Reading the interface of a minibinder against NHP2-like protein 1

The starting design is an 81-residue minibinder that lays three helices against NHP2-like protein 1, an RNA-binding protein. All structures and outcomes here are model predictions, and experiments might show something different.

Target sequence: MSEAEVNPKAYPLADAQLTKTLLDLVQQSCNYKQLRKGANEATKTLNRGIAEFIVMAADAEPLEIILHLPLLCEDKNVPYVFVRSKQALGRACGVSRPVIACSITIKEGSQLKPQIQSVQQAIERLLV

Starting binder sequence: GEEDDAGASFDQEPLAAYLRALLAEDADEDSREEQIEYLEVMRDTFIKYLRLYGAYESKLSVRIAKFIVKYLQLFIEERRQ

Computed backbone of the complex, before any changes:
Amino acid sequence: MSEAEVNPKAYPLADAQLTKTLLDLVQQSCNYKQLRKGANEATKTLNRGIAEFIVMAADAEPLEIILHLPLLCEDKNVPYVFVRSKQALGRACGVSRPVIACSITIKEGSQLKPQIQSVQQAIERLLV
Amino acid sequence: GEEDDAGASFDQEPLAAYLRALLAEDADEDSREEQIEYLEVMRDTFIKYLRLYGAYESKLSVRIAKFIVKYLQLFIEERRQ
Repeated sequence: MSEAEVNPKAYPLADAQLTKTLLDLVQQSCNYKQLRKGANEATKTLNRGIAEFIVMAADAEPLEIILHLPLLCEDKNVPYVFVRSKQALGRACGVSRPVIACSITIKEGSQLKPQIQSVQQAIERLLV
Repeated sequence: GEEDDAGASFDQEPLAAYLRALLAEDADEDSREEQIEYLEVMRDTFIKYLRLYGAYESKLSVRIAKFIVKYLQLFIEERRQ
């Protein structure tokens, strides 16, 4: 019902079920030290080739400040997705401030690899 | 100096302050060369965004993206001094 108010440039947008999965995985990634928080940090991980996937917030104001990230992700073949709320993303990242972008990073031998791969596949299905 | 750009205008001062704060948050840990590298990647990617999508985006979105490119160029020049 109120989903129609999301900026259409925030594509692809995770539905409610995928959002819950994403935010849980972000929190776990933080605990496993596989999380970089911030648009600048996400850019660095993409440039360095260490990003597994990127999560962005659709309510960033203005949204344009993070719109280089989808293009950079496509150049680097890294999955990317938007969630609706920068406050929710900030909480998942373990900080008391909003977070408009974060990067889940590659870690050799990570126990999170199955969940990361599952999310990457789910993101790819959104692009159909 | 504004003309018939209704809906394409935005307040540049809050965005400039926000960009300065955002781009400075993580600068402490990187060498100057590393900062320049990622700033150039950001700038070039926004330029690509404008080239690929500028004709399809609203005038406001294009103006915001051009403003971001301008500020990234200033930040890069500051680091190269």

The binder's first helix rests L15, Y18 and L19 on target P62 and I65, and the following loop pairs D30 with target K44 and R48. The second helix runs across target N40, T43, H68, L71 and L72, while the third covers target P62, E64 and I65. Each design is made from, and compared with, the best so far, called the working design.

What does L19->W/M42->H/F46->N do to the first two helices? Result: the design ranks worse. Binder L19 and F46 originally touch target I65, and M42 lies against target T43 and H68. The variant cannot be placed reliably. Crowding or lost hydrophobic contact could be responsible, but the mutations cannot be judged separately.

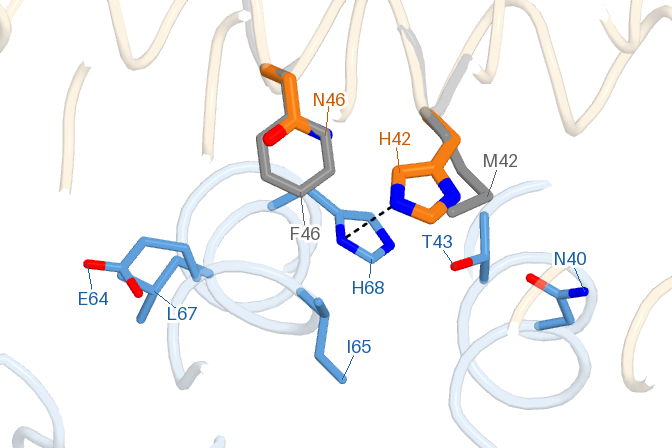
M42->H/F46->N near target T43, E64, I65 and H68, with old side chains gray, new ones orange and target residues blue. Throughout, dashed lines are the polar contacts of just the one model drawn; the text goes by what most predictions agree on, which may be fewer bonds.

How does Y38->D/Y53->H/I68->Y fare in the second and third helices? Result: the modelled interface deteriorates. Beforehand, binder Y38 meets target N40 and K44, Y53 grazes target L71, and I68 rests on target E64 and I65. Afterwards there is no dependable arrangement to show which change matters.

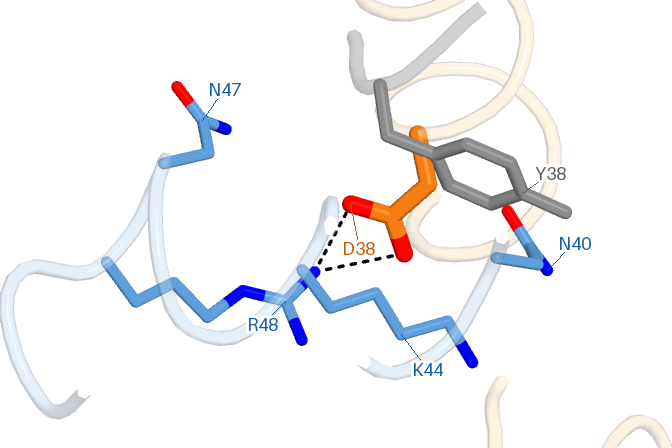
Y38->D beside target N40, K44, N47 and R48.

What about M42->I in the second helix? Result: the ranking is essentially unchanged, and methionine stays. Isoleucine reaches the same target residues, T43 and H68, suggesting that either hydrophobic shape can fill this spot.

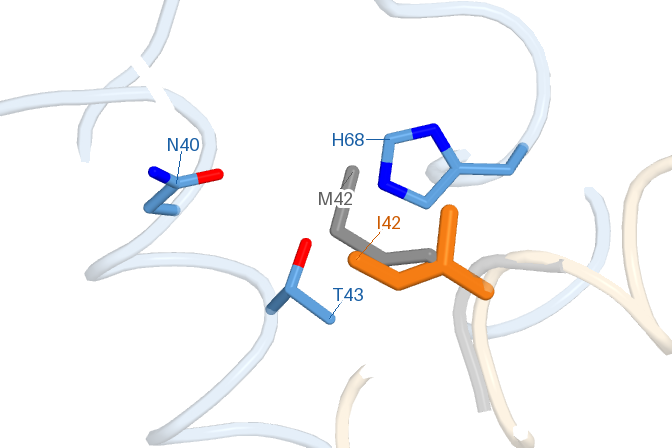
M42->I with target N40, T43 and H68.

And I68->Y on its own? Result: it ranks worse. Isoleucine fits against target E64 and I65, whereas tyrosine leaves the binder's placement uncertain, perhaps because its ring is too bulky. This mutation could therefore account for the earlier setback that included it.

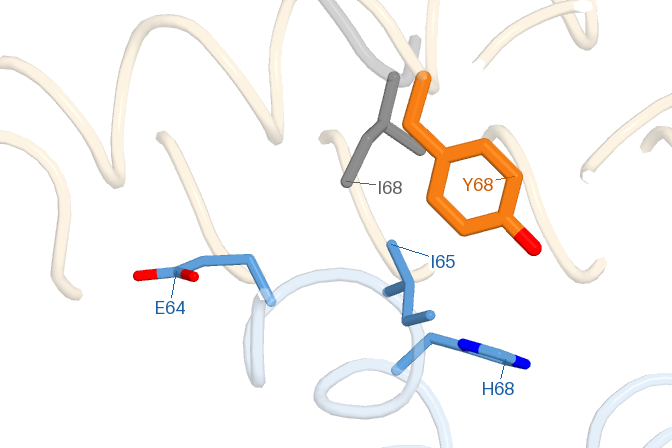
I68->Y near target E64, I65 and H68.

What follows from I64->E in the third helix? Result: the modelled interface deteriorates. The binder's isoleucine covers target P62 and E64, and no convincing complex emerges with glutamate. A likely reason is that it trades a nonpolar contact for negative charge beside a target acid.

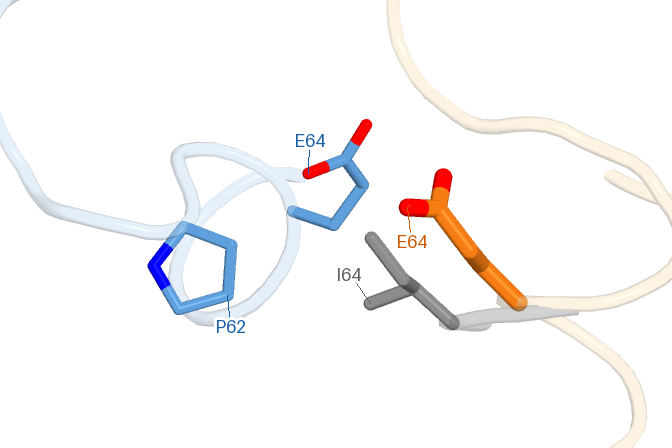
I64->E, laid onto the earlier design's pose, beside target P62 and E64.

How does the second helix respond to K48->H? Result: this design ranks worse. The binder's lysine forms a salt bridge with target D75, while histidine makes no lasting contact. Shorter and mostly neutral, it probably lacks both the reach and the charge.

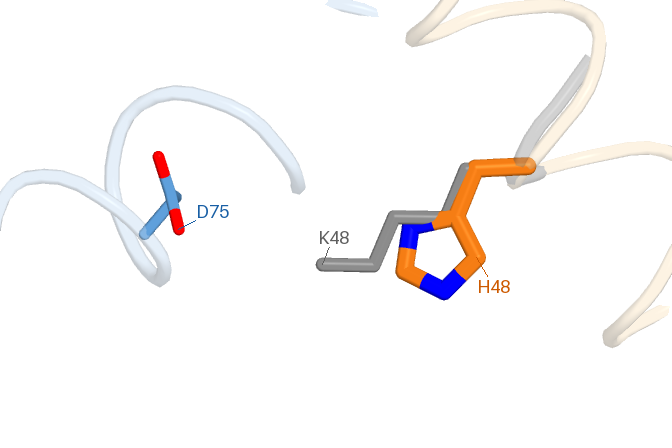
K48->H and target D75.

What if the loop and second helix take D30->E/Y38->Q/V41->S? Result: the combination ranks worse. The original residues provide the salt bridges to target K44 and R48, a ring against target N40 and K44, and a nonpolar contact with target L72. The new complex is too uncertain to interpret, though lost hydrophobic surface may contribute.

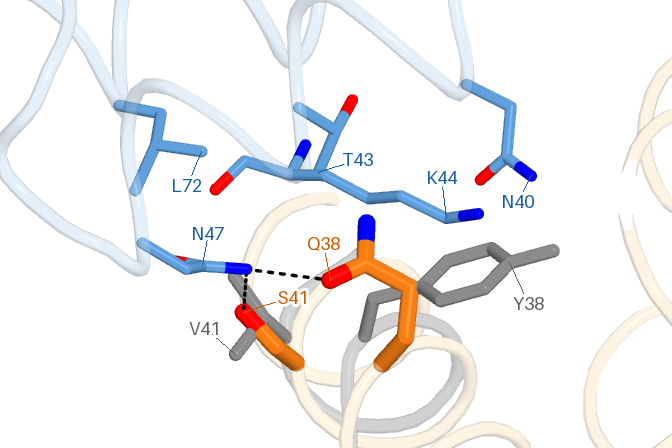
Y38->Q/V41->S among target N40, K44, N47 and L72.

Where does I68->K lead? Result: the design ranks far worse. Lysine might seem a partner for target E64, but the prediction settles on no trustworthy placement. Together with the tyrosine result, this suggests that the spot beside target E64 and I65 prefers a compact, nonpolar side chain.

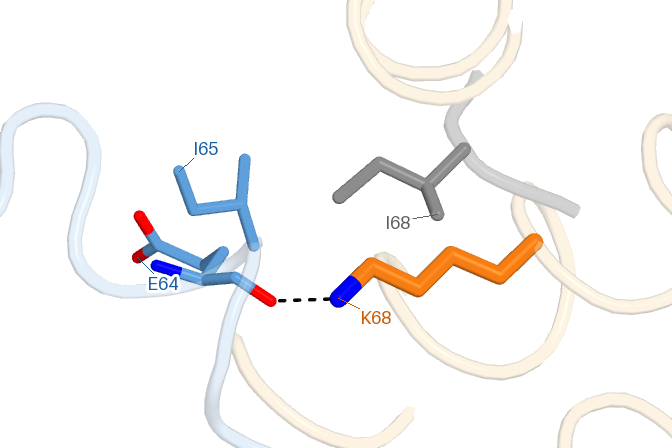
I68->K next to target E64 and I65.

What happens with A65->L, also in the third helix? Result: the modelled interface improves greatly, and this becomes the working design. Alanine has no consistent target contact, but leucine reaches target E64. Even glutamate has a hydrocarbon stem, and leucine plausibly fills space beside it. The gain comes although binder E57 now lies near that same acid and binder L22 loses its backbone hydrogen bond to target N40.

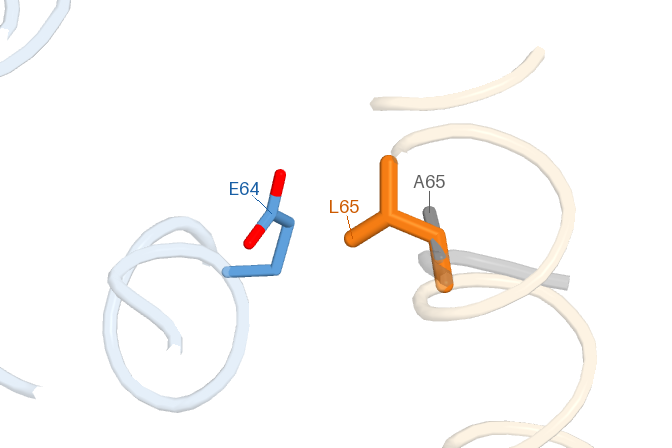
A65->L beside target E64.

Does L23->F in the first helix change the picture? Result: it ranks about level and is not kept. Leucine only brushes target N40, while phenylalanine rests against it. The added contact brings no evident benefit.

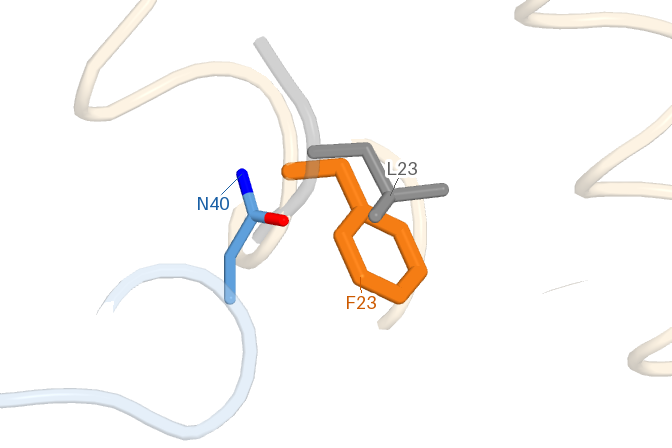
L23->F beside target N40.

How about L22->I/E25->R/D30->N, in the first helix and loop? Result: the ranking holds steady, and the working design stays. Binder residue 22 keeps contact with target N40 but leaves target A39. The new arginine approaches the similarly charged target R97, and asparagine gives up the salt bridges to target K44 and R48. These contacts do not explain why the rank holds.

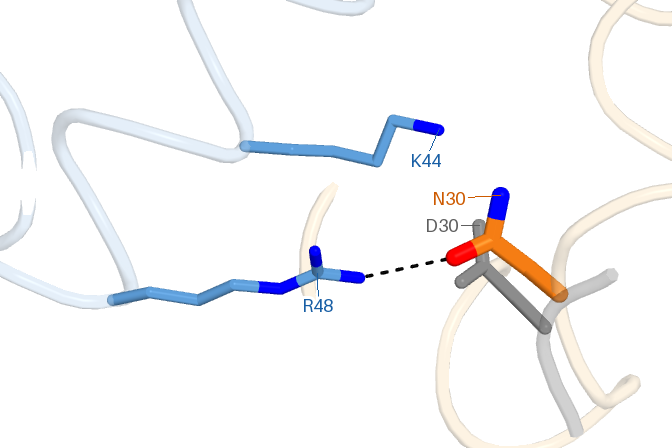
D30->N with target K44 and R48.

What does V41->Q do in the second helix? Result: the modelled interface deteriorates. Valine's contact with target L72 gives way to a hydrogen bond with target N47. That bond, formed in competition with water, apparently does not repay the lost hydrophobic contact.

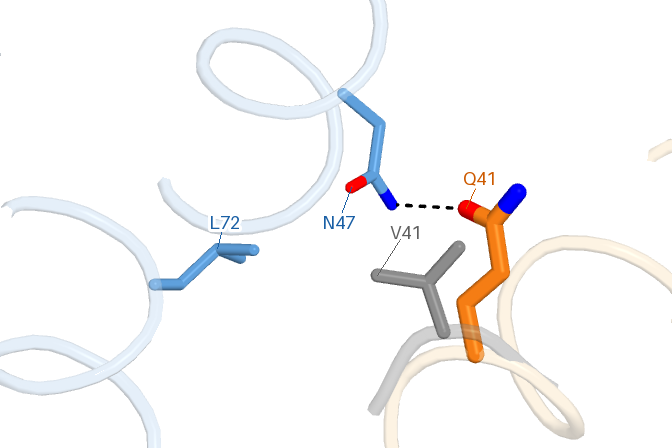
V41->Q with target N47 and L72.

What comes of D26->N in the loop? Result: it ranks better and joins A65->L in the working design. Aspartate pairs with target K44 but also sits near the negative target E41. Asparagine, similar in size but neutral, lies against that glutamate and hydrogen-bonds to it. Relieved repulsion probably outweighs the lost salt bridge, and a new one between binder E25 and target R97 may help.

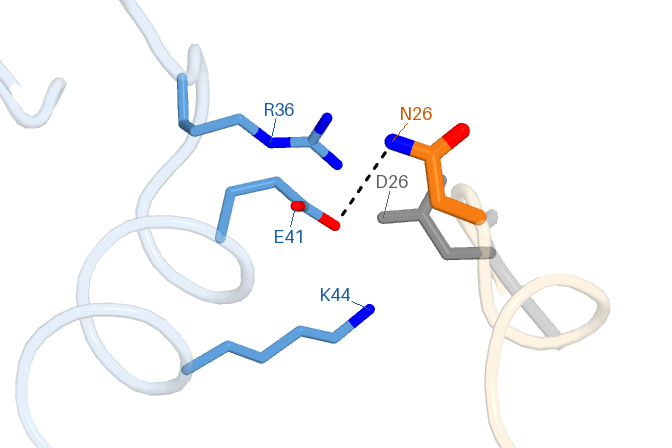
D26->N among target R36, E41 and K44.

Does L19->I matter in the first helix? Result: the rank hardly moves, so leucine remains. Both isomers touch target I65. Binder Y18 shifts from that residue to target P62 while binder I68 picks it up, which looks like an even exchange.

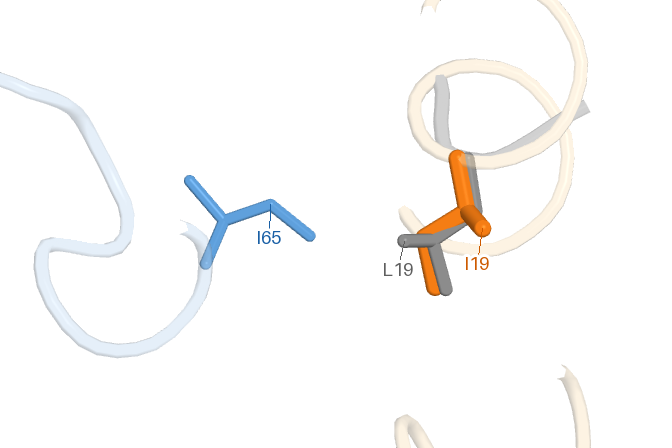
L19->I against target I65.

What is the effect of L22->P/E29->Y/I64->F? Result: the modelled interface deteriorates sharply. Proline loses leucine's contacts with target A39, N40 and I65. In the loop, tyrosine drops a salt bridge to target R36, along with an unfavorable approach to target E41. Phenylalanine still covers target P62 and E64, but binder L19 leaves target I65 and binder D30 leaves target R48. Proline may distort the first helix, although its effect is not isolated.

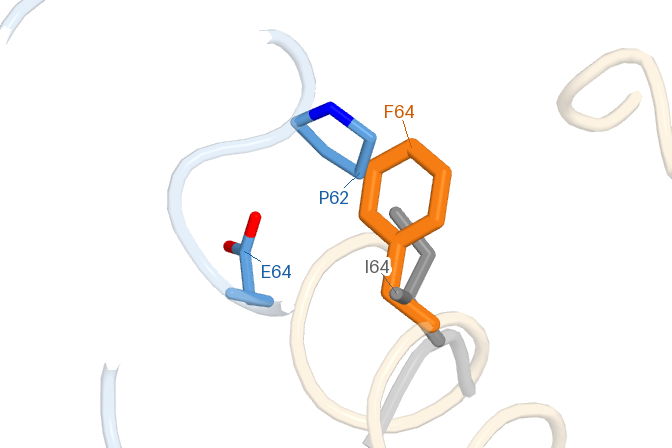
I64->F beside target P62 and E64.

And L22->V/Y38->N/Y71->M, with a mutation in each helix? Result: the design ranks better and becomes the working design. Valine keeps contact with target I65, and its backbone hydrogen-bonds to that of target N40. Asparagine also bonds to target N40 while staying against target K44. Neither residue at binder position 71 holds a target contact. Elsewhere, binder L23 reaches target I65, binder E25 swaps its salt bridge for a backbone hydrogen bond to target N40, and binder E29 leaves target R36 and E41. The hydrogen bonds may explain the gain, but credit belongs to the whole set.

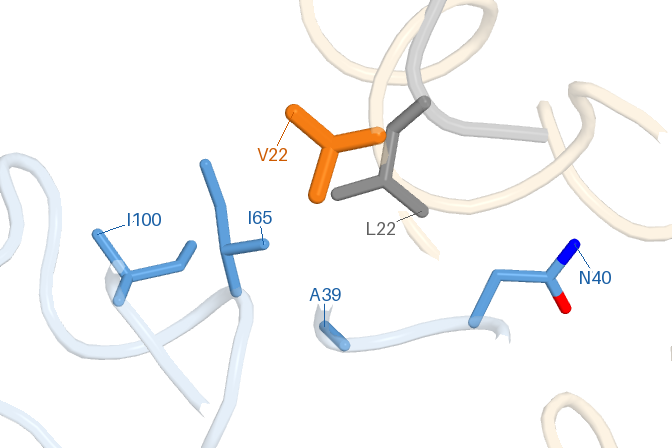
L22->V among target A39, N40, I65 and I100.

What does D28->E do in the loop? Result: there is little change in rank, and aspartate stays. It forms salt bridges with target R36 and K44 but lies near target E41, while glutamate has no stable partner. Losing attraction and repulsion together may roughly cancel.

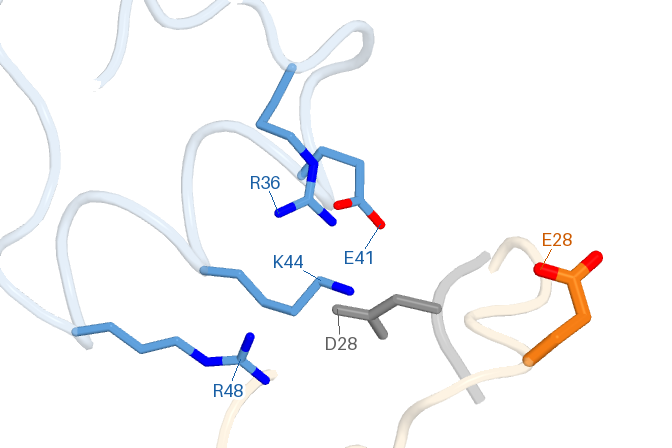
D28->E near target R36, E41, K44 and R48.

The best design overall carries L22->V/D26->N/Y38->N/A65->L/Y71->M. It ranks far better than the start, and its interface is predicted with confidence.

Final binder sequence: GEEDDAGASFDQEPLAAYLRAVLAENADEDSREEQIENLEVMRDTFIKYLRLYGAYESKLSVRILKFIVKMLQLFIEERRQ

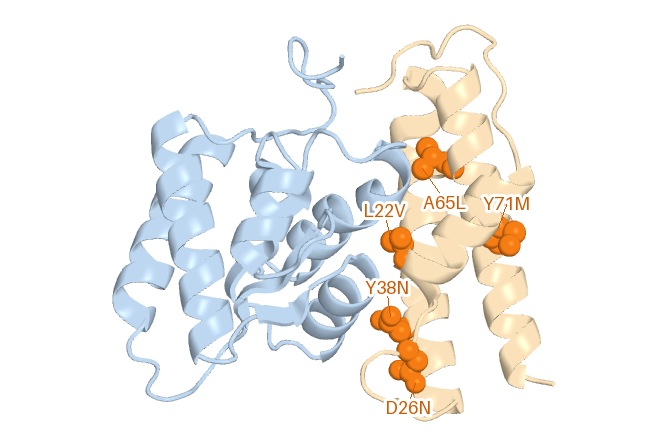
The final complex, with the target pale blue, the binder pale orange and side chains that differ from the start as orange spheres.

What, then, does this target want? The predictions favor aliphatic side chains at binder positions 64, 65 and 68, around target P62 and E64, with leucine at 65 giving the clearest single gain. They also favor keeping binder V41 against target L72 and binder K48 paired with target D75. Binder positions 19 and 42 tolerate isoleucine, and with binder F46 they form a hydrophobic face over target I65 and H68.

Near target N40, E41 and K44, the predictions favor neutral hydrogen-bonding groups: asparagine at binder position 26 and, as part of a combined change, asparagine at 38 with valine at 22. They argue against glutamate at binder position 64, lysine or tyrosine at 68, glutamine at 41, histidine at 48 and, less certainly, proline at 22.